# Shaping a minibinder for an enzyme IIB component

The target is an enzyme IIB component of the phosphotransferase system from Bacillaceae, possibly a single domain of the full protein. Its site centers on a short loop running into a helix, with a second, largely hydrophobic patch nearby.

Target sequence: MKTIIVACSGALATSMVVASKVDRLLKDHKITATIVECRLTEIEEKRDQVDLIITTTNVYRSYGVPTLHGLPFLSGAGVSRVSDEILSYLT

The starting binder, 89 residues long: SPLLPGSGITEEELERRIRELFRRSRSVEEFLRELERLIDRFGVPLAEYPEVFFQTIDEAAAEFAGRFSREELFRIFELLREILERRRQ

This is the structural model for those sequences.
């Protein structure tokens, strides 16, 4: 079972939207994974048990875990490409 | 700070104005209406710089906790996405 972090910089509002859309994607493809929402500042303490990080803002550091920018789920542009990339890490 | 390409505003000033609209708006509809007016007034390239909007609103929601409910914040982001889609066409 894989674990995904969805991380935002603020009130967990953008991470809520992105996590909802990622959950939909996984269900549509019959993939089981745990989705954990947190703030960017919380990633370091959680990353040892995480297979994929999706951020809702730009990050300029490495966490040592595959990291994707989830803006397409917010904006609606490029959703297909980011979705394919997520699926590639989970299958 | 340089102006956003093709616009009359810097990123820092755009962020400040979005935050103020978030603080003072009395409804989701008022916020999005005023946001579109801001975009039009300064020629903001929303389609090229959508992250500034989503990030600033998320940070404003933390700063002004309780200004909008969770349901209202979800609606703000969905309506903003619709604005983006219209302006890309």
């Amino acid at each position: 079972m894989k674990t995904i972090i969805v991380a935002c910089s603020g009130a967990l509002a953008t991470s809520m939207v992105v996590a909802s859309k990622v959950d939909r994607l996984l269900k549509d493809h019959k993939i089981t994974a745990t989705i954990v929402e947190c703030r960017l500042t919380e990633i370091e303490e959680k990353r040892d048990q995480v297979d994929l990080i999706i951020t809702t803002t730009n990050v300029y550091r490495s966490y040592g875990v595959p990291t994707l920018h989830g803006l397409p789920f917010l904006s609606g542009a490029g959703v297909s490409r980011v979705s394919d990339e997520i699926l590639s890490y989970l299958t | 700070s340089p102006l956003l390409p093709g616009s009359g505003i810097t990123e820092e000033e755009l962020e400040r104005r979005i935050r103020e609209l978030f603080r003072r708006s009395r409804s989701v509809e008022e916020f999005l209406r005023e946001l579109e007016r801001l975009i039009d007034r300064f020629g903001v390239p929303l389609a090229e710089y959508p992250e500034v909007f989503f990030q600033t609103i998320d940070e404003a929601a933390a700063e002004f906790a309780g200004r909008f409910s969770r349901e209202e914040l979800f609606r703000i982001f969905e309506l903003l996405r619709e604005i983006l889609e219209r302006r890309r066409q």

The binder's third and fourth helices face the target's C8–T14 loop and helix start, the helix face from M16 to K21, and the patch from L71 to A77. All structures and binding changes here come from computer prediction, not from experiments.

## 1. E78P

What does E78P, in the binder's fourth helix, do? The mutant comes out far behind in the prediction. E78 forms a salt bridge with target K21, whereas the mutant has no reliable placement. Proline removes the charge and tends to disrupt helices, and either could matter.

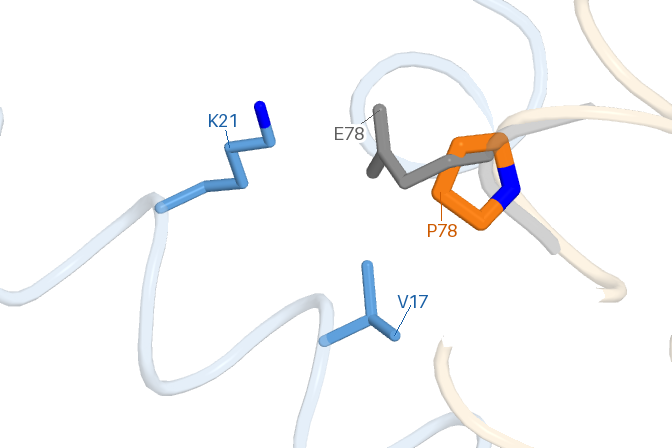
E78P beside target V17 and K21, with the old side chain gray, the new one orange and target residues blue. Dashes in these pictures mark polar contacts in a single prediction; a bond that most other predictions lack is treated as absent in the text.

## 2. A62V, E78S and R88G

How do A62V, E78S and R88G fare together? Predicted binding is far worse, and the docking becomes uncertain. On the third helix, A62 nestles against target G10 and A11, where valine may be too bulky. On the fourth, serine gives up the salt bridge, and glycine cannot supply R88's hydrogen bond to the target S75 backbone. The blame cannot be divided.

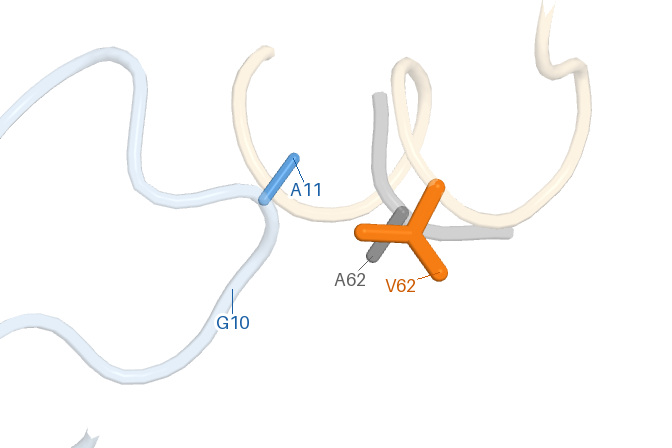
A62V with target G10 and A11.

## 3. F54N, E78K and R81Q

What about combining F54N, E78K and R81Q? This mutant falls far behind in the prediction, with no dependable binding arrangement. Asparagine replaces a third-helix ring that covers target L71, L74 and S75. Glutamine removes R81's positive charge near target K21, but lysine at 78 introduces another. Lost hydrophobic contact and repulsion are both plausible causes.

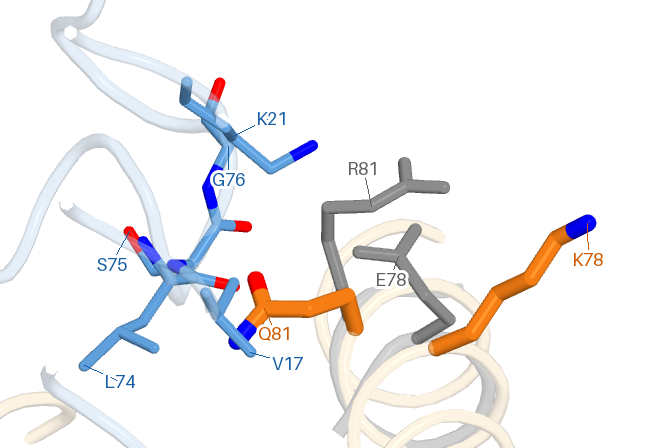
R81Q and E78K, laid onto the earlier design's pose, with target V17, K21, L74, S75 and G76.

## 4. D58Y, R70W and F74W

How does the binder respond to D58Y, R70W and F74W? It is predicted to bind far worse. D58, on the third helix, hydrogen-bonds to the target backbone at G10, A13 and T14. On the fourth, R70 touches target M16, and F74 touches M16 and V17. The new rings may crowd these spots, though the mutant's position is too uncertain to tell.

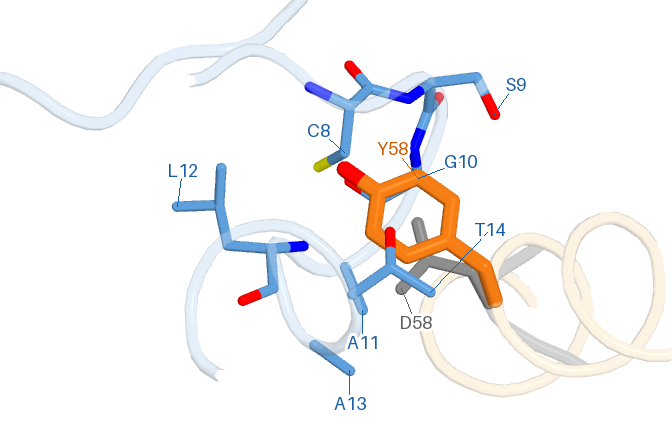
D58Y, laid onto the earlier design's pose, with target C8 through T14.

## 5. R70L, F77W and E85D

Where do R70L, F77W and E85D leave the fourth helix? The prediction puts this mutant far behind and cannot settle its placement. F77 lies against target A13, T14 and V17, where tryptophan may not fit. However, leucine also removes R70's charge beside target M16, and aspartate shortens E85, which only grazes target G76.

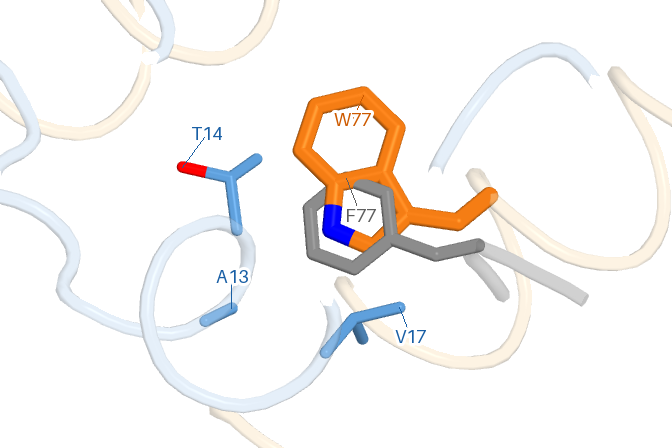
F77W with target A13, T14 and V17.

## 6. E51Y

What happens with E51Y, on the third helix? The mutant is predicted to bind worse. Glutamate hydrogen-bonds to target N58 and rests against L71. Tyrosine touches both but loses the hydrogen bond, suggesting that the ring's contact is a poor trade. The starting binder remains the best design so far.

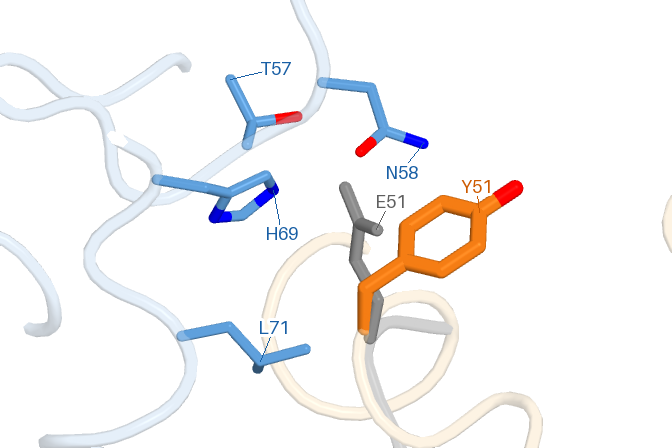
E51Y with target T57, N58, H69 and L71.

## 7. D58E

What does one extra methylene, D58E, change? This mutant comes out ahead in the prediction and becomes the best design so far. Aspartate bonds to the target backbone at G10, A13 and T14. Glutamate bonds along A11, L12, A13 and T14, keeps a further hydrogen bond to T14, and reaches C8. Binder R70 also gains a bond to the target L12 backbone.

Backbone NH groups at the start of a helix make a good cradle for a negative charge, and the longer side chain probably seats its carboxylate there more fully.

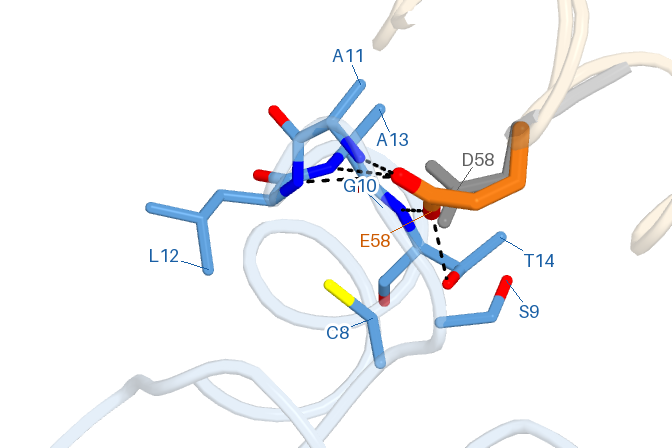
D58E with target C8 through T14.

## 8. R88K

With E58 carried forward, what is the effect of R88K? Predicted binding is far worse. Near the binder's C-terminus, R88 hydrogen-bonds to the target S75 backbone, but the lysine mutant finds no convincing position. Since the charge is preserved, arginine's reach or its forked hydrogen-bonding tip may be what counts.

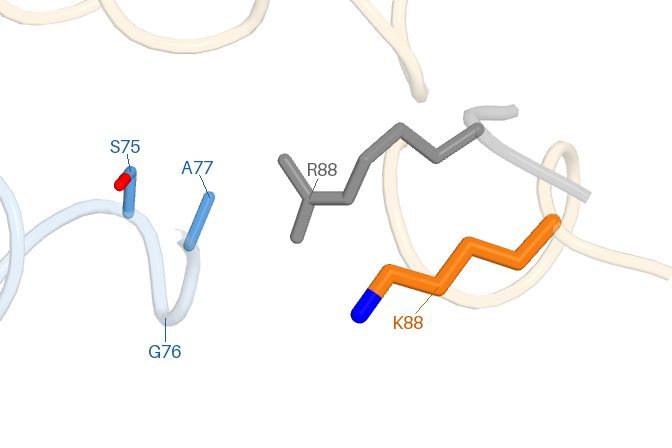
R88K with target S75, G76 and A77.

## 9. F77Y, E78Q and L84H

How do F77Y, E78Q and L84H affect the fourth helix? They leave the mutant far behind in the prediction, without a trustworthy docking. Tyrosine adds a hydroxyl to the ring facing target A13, T14 and V17. Glutamine neutralizes the partner of target K21, and histidine brings polarity to L84's contact with target S75. Any of these could contribute.

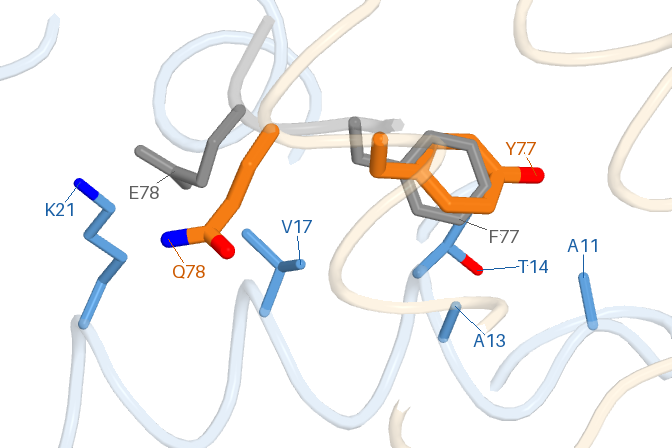
F77Y and E78Q with target A11, A13, T14, V17 and K21.

## 10. R88Q

What does R88Q do? This mutant is predicted to bind far worse. The hydrogen bond to the target S75 backbone disappears, and glutamine merely brushes target A77. As with lysine, a shorter side chain with a different tip seems unable to do arginine's job.

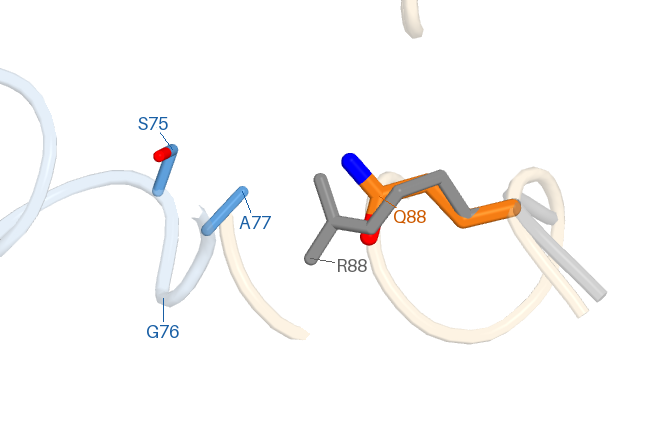
R88Q with target S75, G76 and A77.

## 11. E58N, E85Y and R88T

What follows from E58N, E85Y and R88T together? Predicted binding drops steeply, and the binder's placement is unresolved. Asparagine offers the target loop less reach and no charge, tyrosine adds bulk near target G76, and threonine is probably too short to bond to target S75. Because R88 substitutions alone are so costly, this says little about the other positions.

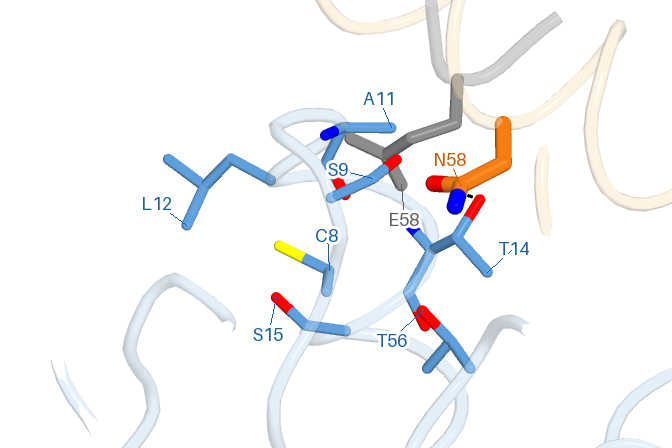
E58N with target C8, S9, A11, L12, T14, S15 and T56.

## 12. E71R

What comes of reversing a fourth-helix charge with E71R? The mutant is predicted to bind better and becomes the best design so far. Neither glutamate nor arginine touches the target consistently, although binder F74 gains contact with target S20. The effect may be indirect, as the contacts at 71 do not explain it.

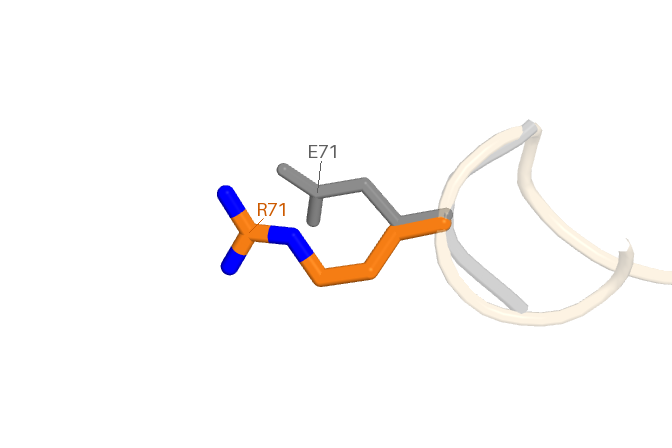
E71R, with no target residue close enough to be drawn.

## 13. E78Q

With E58 and R71 in place, how does E78Q fare alone? It lands far behind in the prediction. The salt bridge to target K21 vanishes, and glutamine makes no lasting target contact. Binder R70 also stops resting against target L12, and F74 leaves target S20. Glutamine is about glutamate's size, so the negative charge appears to matter.

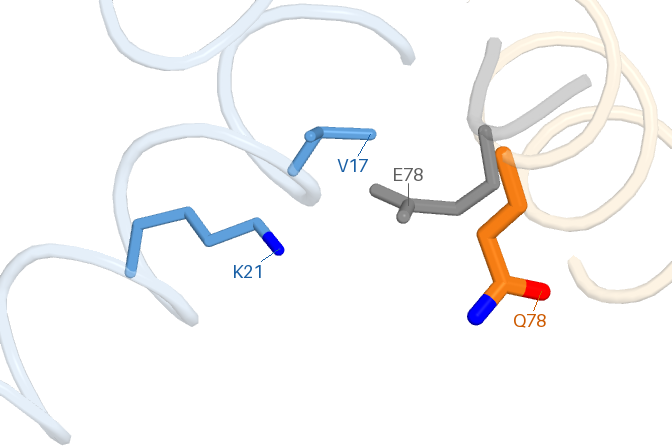
E78Q with target V17 and K21.

## 14. R70A

How does R70A affect the design? It is predicted to bind far worse, with no clear way of docking. By now, R70 hydrogen-bonds to the target backbone at A11 and L12 and lies along L12 and M16. Alanine can supply neither the side-chain bonds nor that surface, which probably explains the loss.

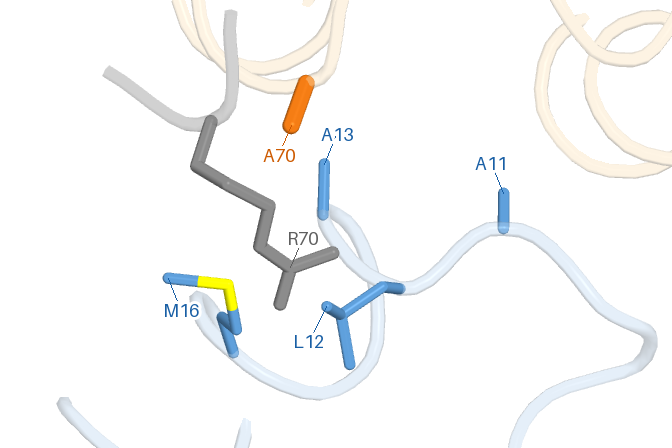
R70A with target A11, L12, A13 and M16.

## 15. E58W

What about E58W? The prediction places it far behind and yields no credible arrangement. Tryptophan replaces the carboxylate held by the target's A11–T14 backbone with a large neutral ring. The loop seems to prefer an acid, consistent with the mutants carrying tyrosine or asparagine here.

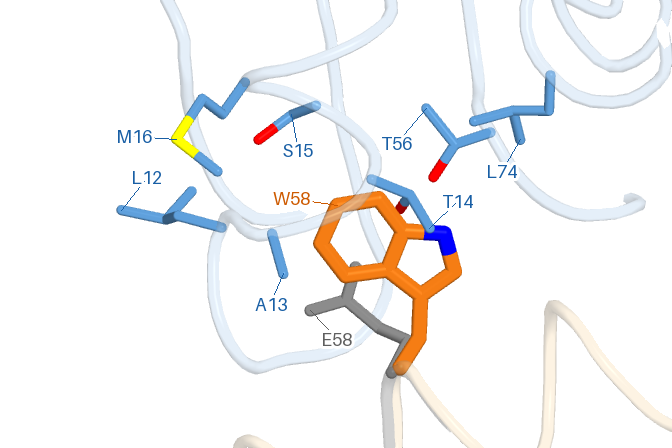
E58W, laid onto the earlier design's pose, with target L12 through M16, T56 and L74.

## 16. Q55D, F77L and R81S

What do Q55D, F77L and R81S do together? The mutant comes out ahead in the prediction, and all are kept. On the third helix, D55 retains Q55's hydrogen bond to target T57 but drops the one to S9, while binder E51 loses its bond to target N58. L77 covers target A13, T14 and V17, as phenylalanine does. S81 trades arginine's contact with target S75 and G76 for a hydrogen bond to the L74 backbone, and removes a like charge near target K21. That relief may help, but no single substitution can be credited.

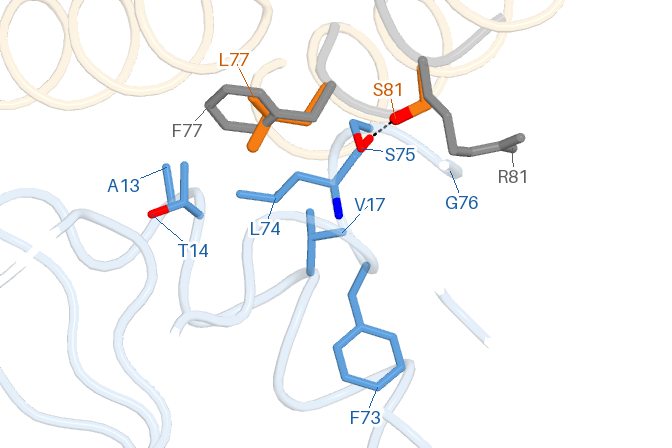
F77L and R81S with target A13, T14, V17, F73, L74, S75 and G76.

## What this target wants

The best design overall carries Q55D, D58E, E71R, F77L and R81S. It is predicted to bind far better than the start, with a confidently modelled interface.

Final sequence: SPLLPGSGITEEELERRIRELFRRSRSVEEFLRELERLIDRFGVPLAEYPEVFFDTIEEAAAEFAGRFSRRELFRILELLSEILERRRQ

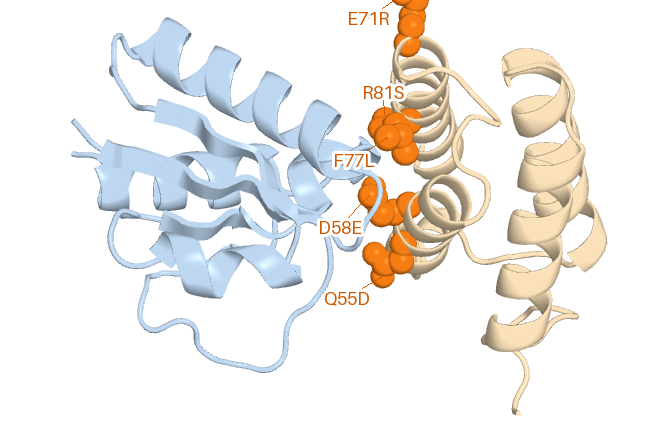
The final complex, target pale blue and binder pale orange, with side chains that differ from the start as orange spheres.

The predictions favor an acid at binder position 58, glutamate over aspartate, cradled by the target's A11–T14 backbone. They favor arginines at 70 and 88, bonding to the target backbone at L12 and S75. Glutamate is preferred at 78, although its salt bridge to target K21 is not evident in the final model. Arginine at 71 helps for unclear reasons.

Around these anchors, the favored design sets binder A62, L73, F74 and L77 against the target's loop and helix, and F54 and L84 against its L74–S75 patch. Short polar D55 and S81 add hydrogen bonds, though their individual worth is untested.

The predictions argue against shortening R70 or R88, removing the acid at 58 or 78, and placing tyrosine at 51. Larger rings at 74 and 77 deserve caution, but appear only in combined mutants.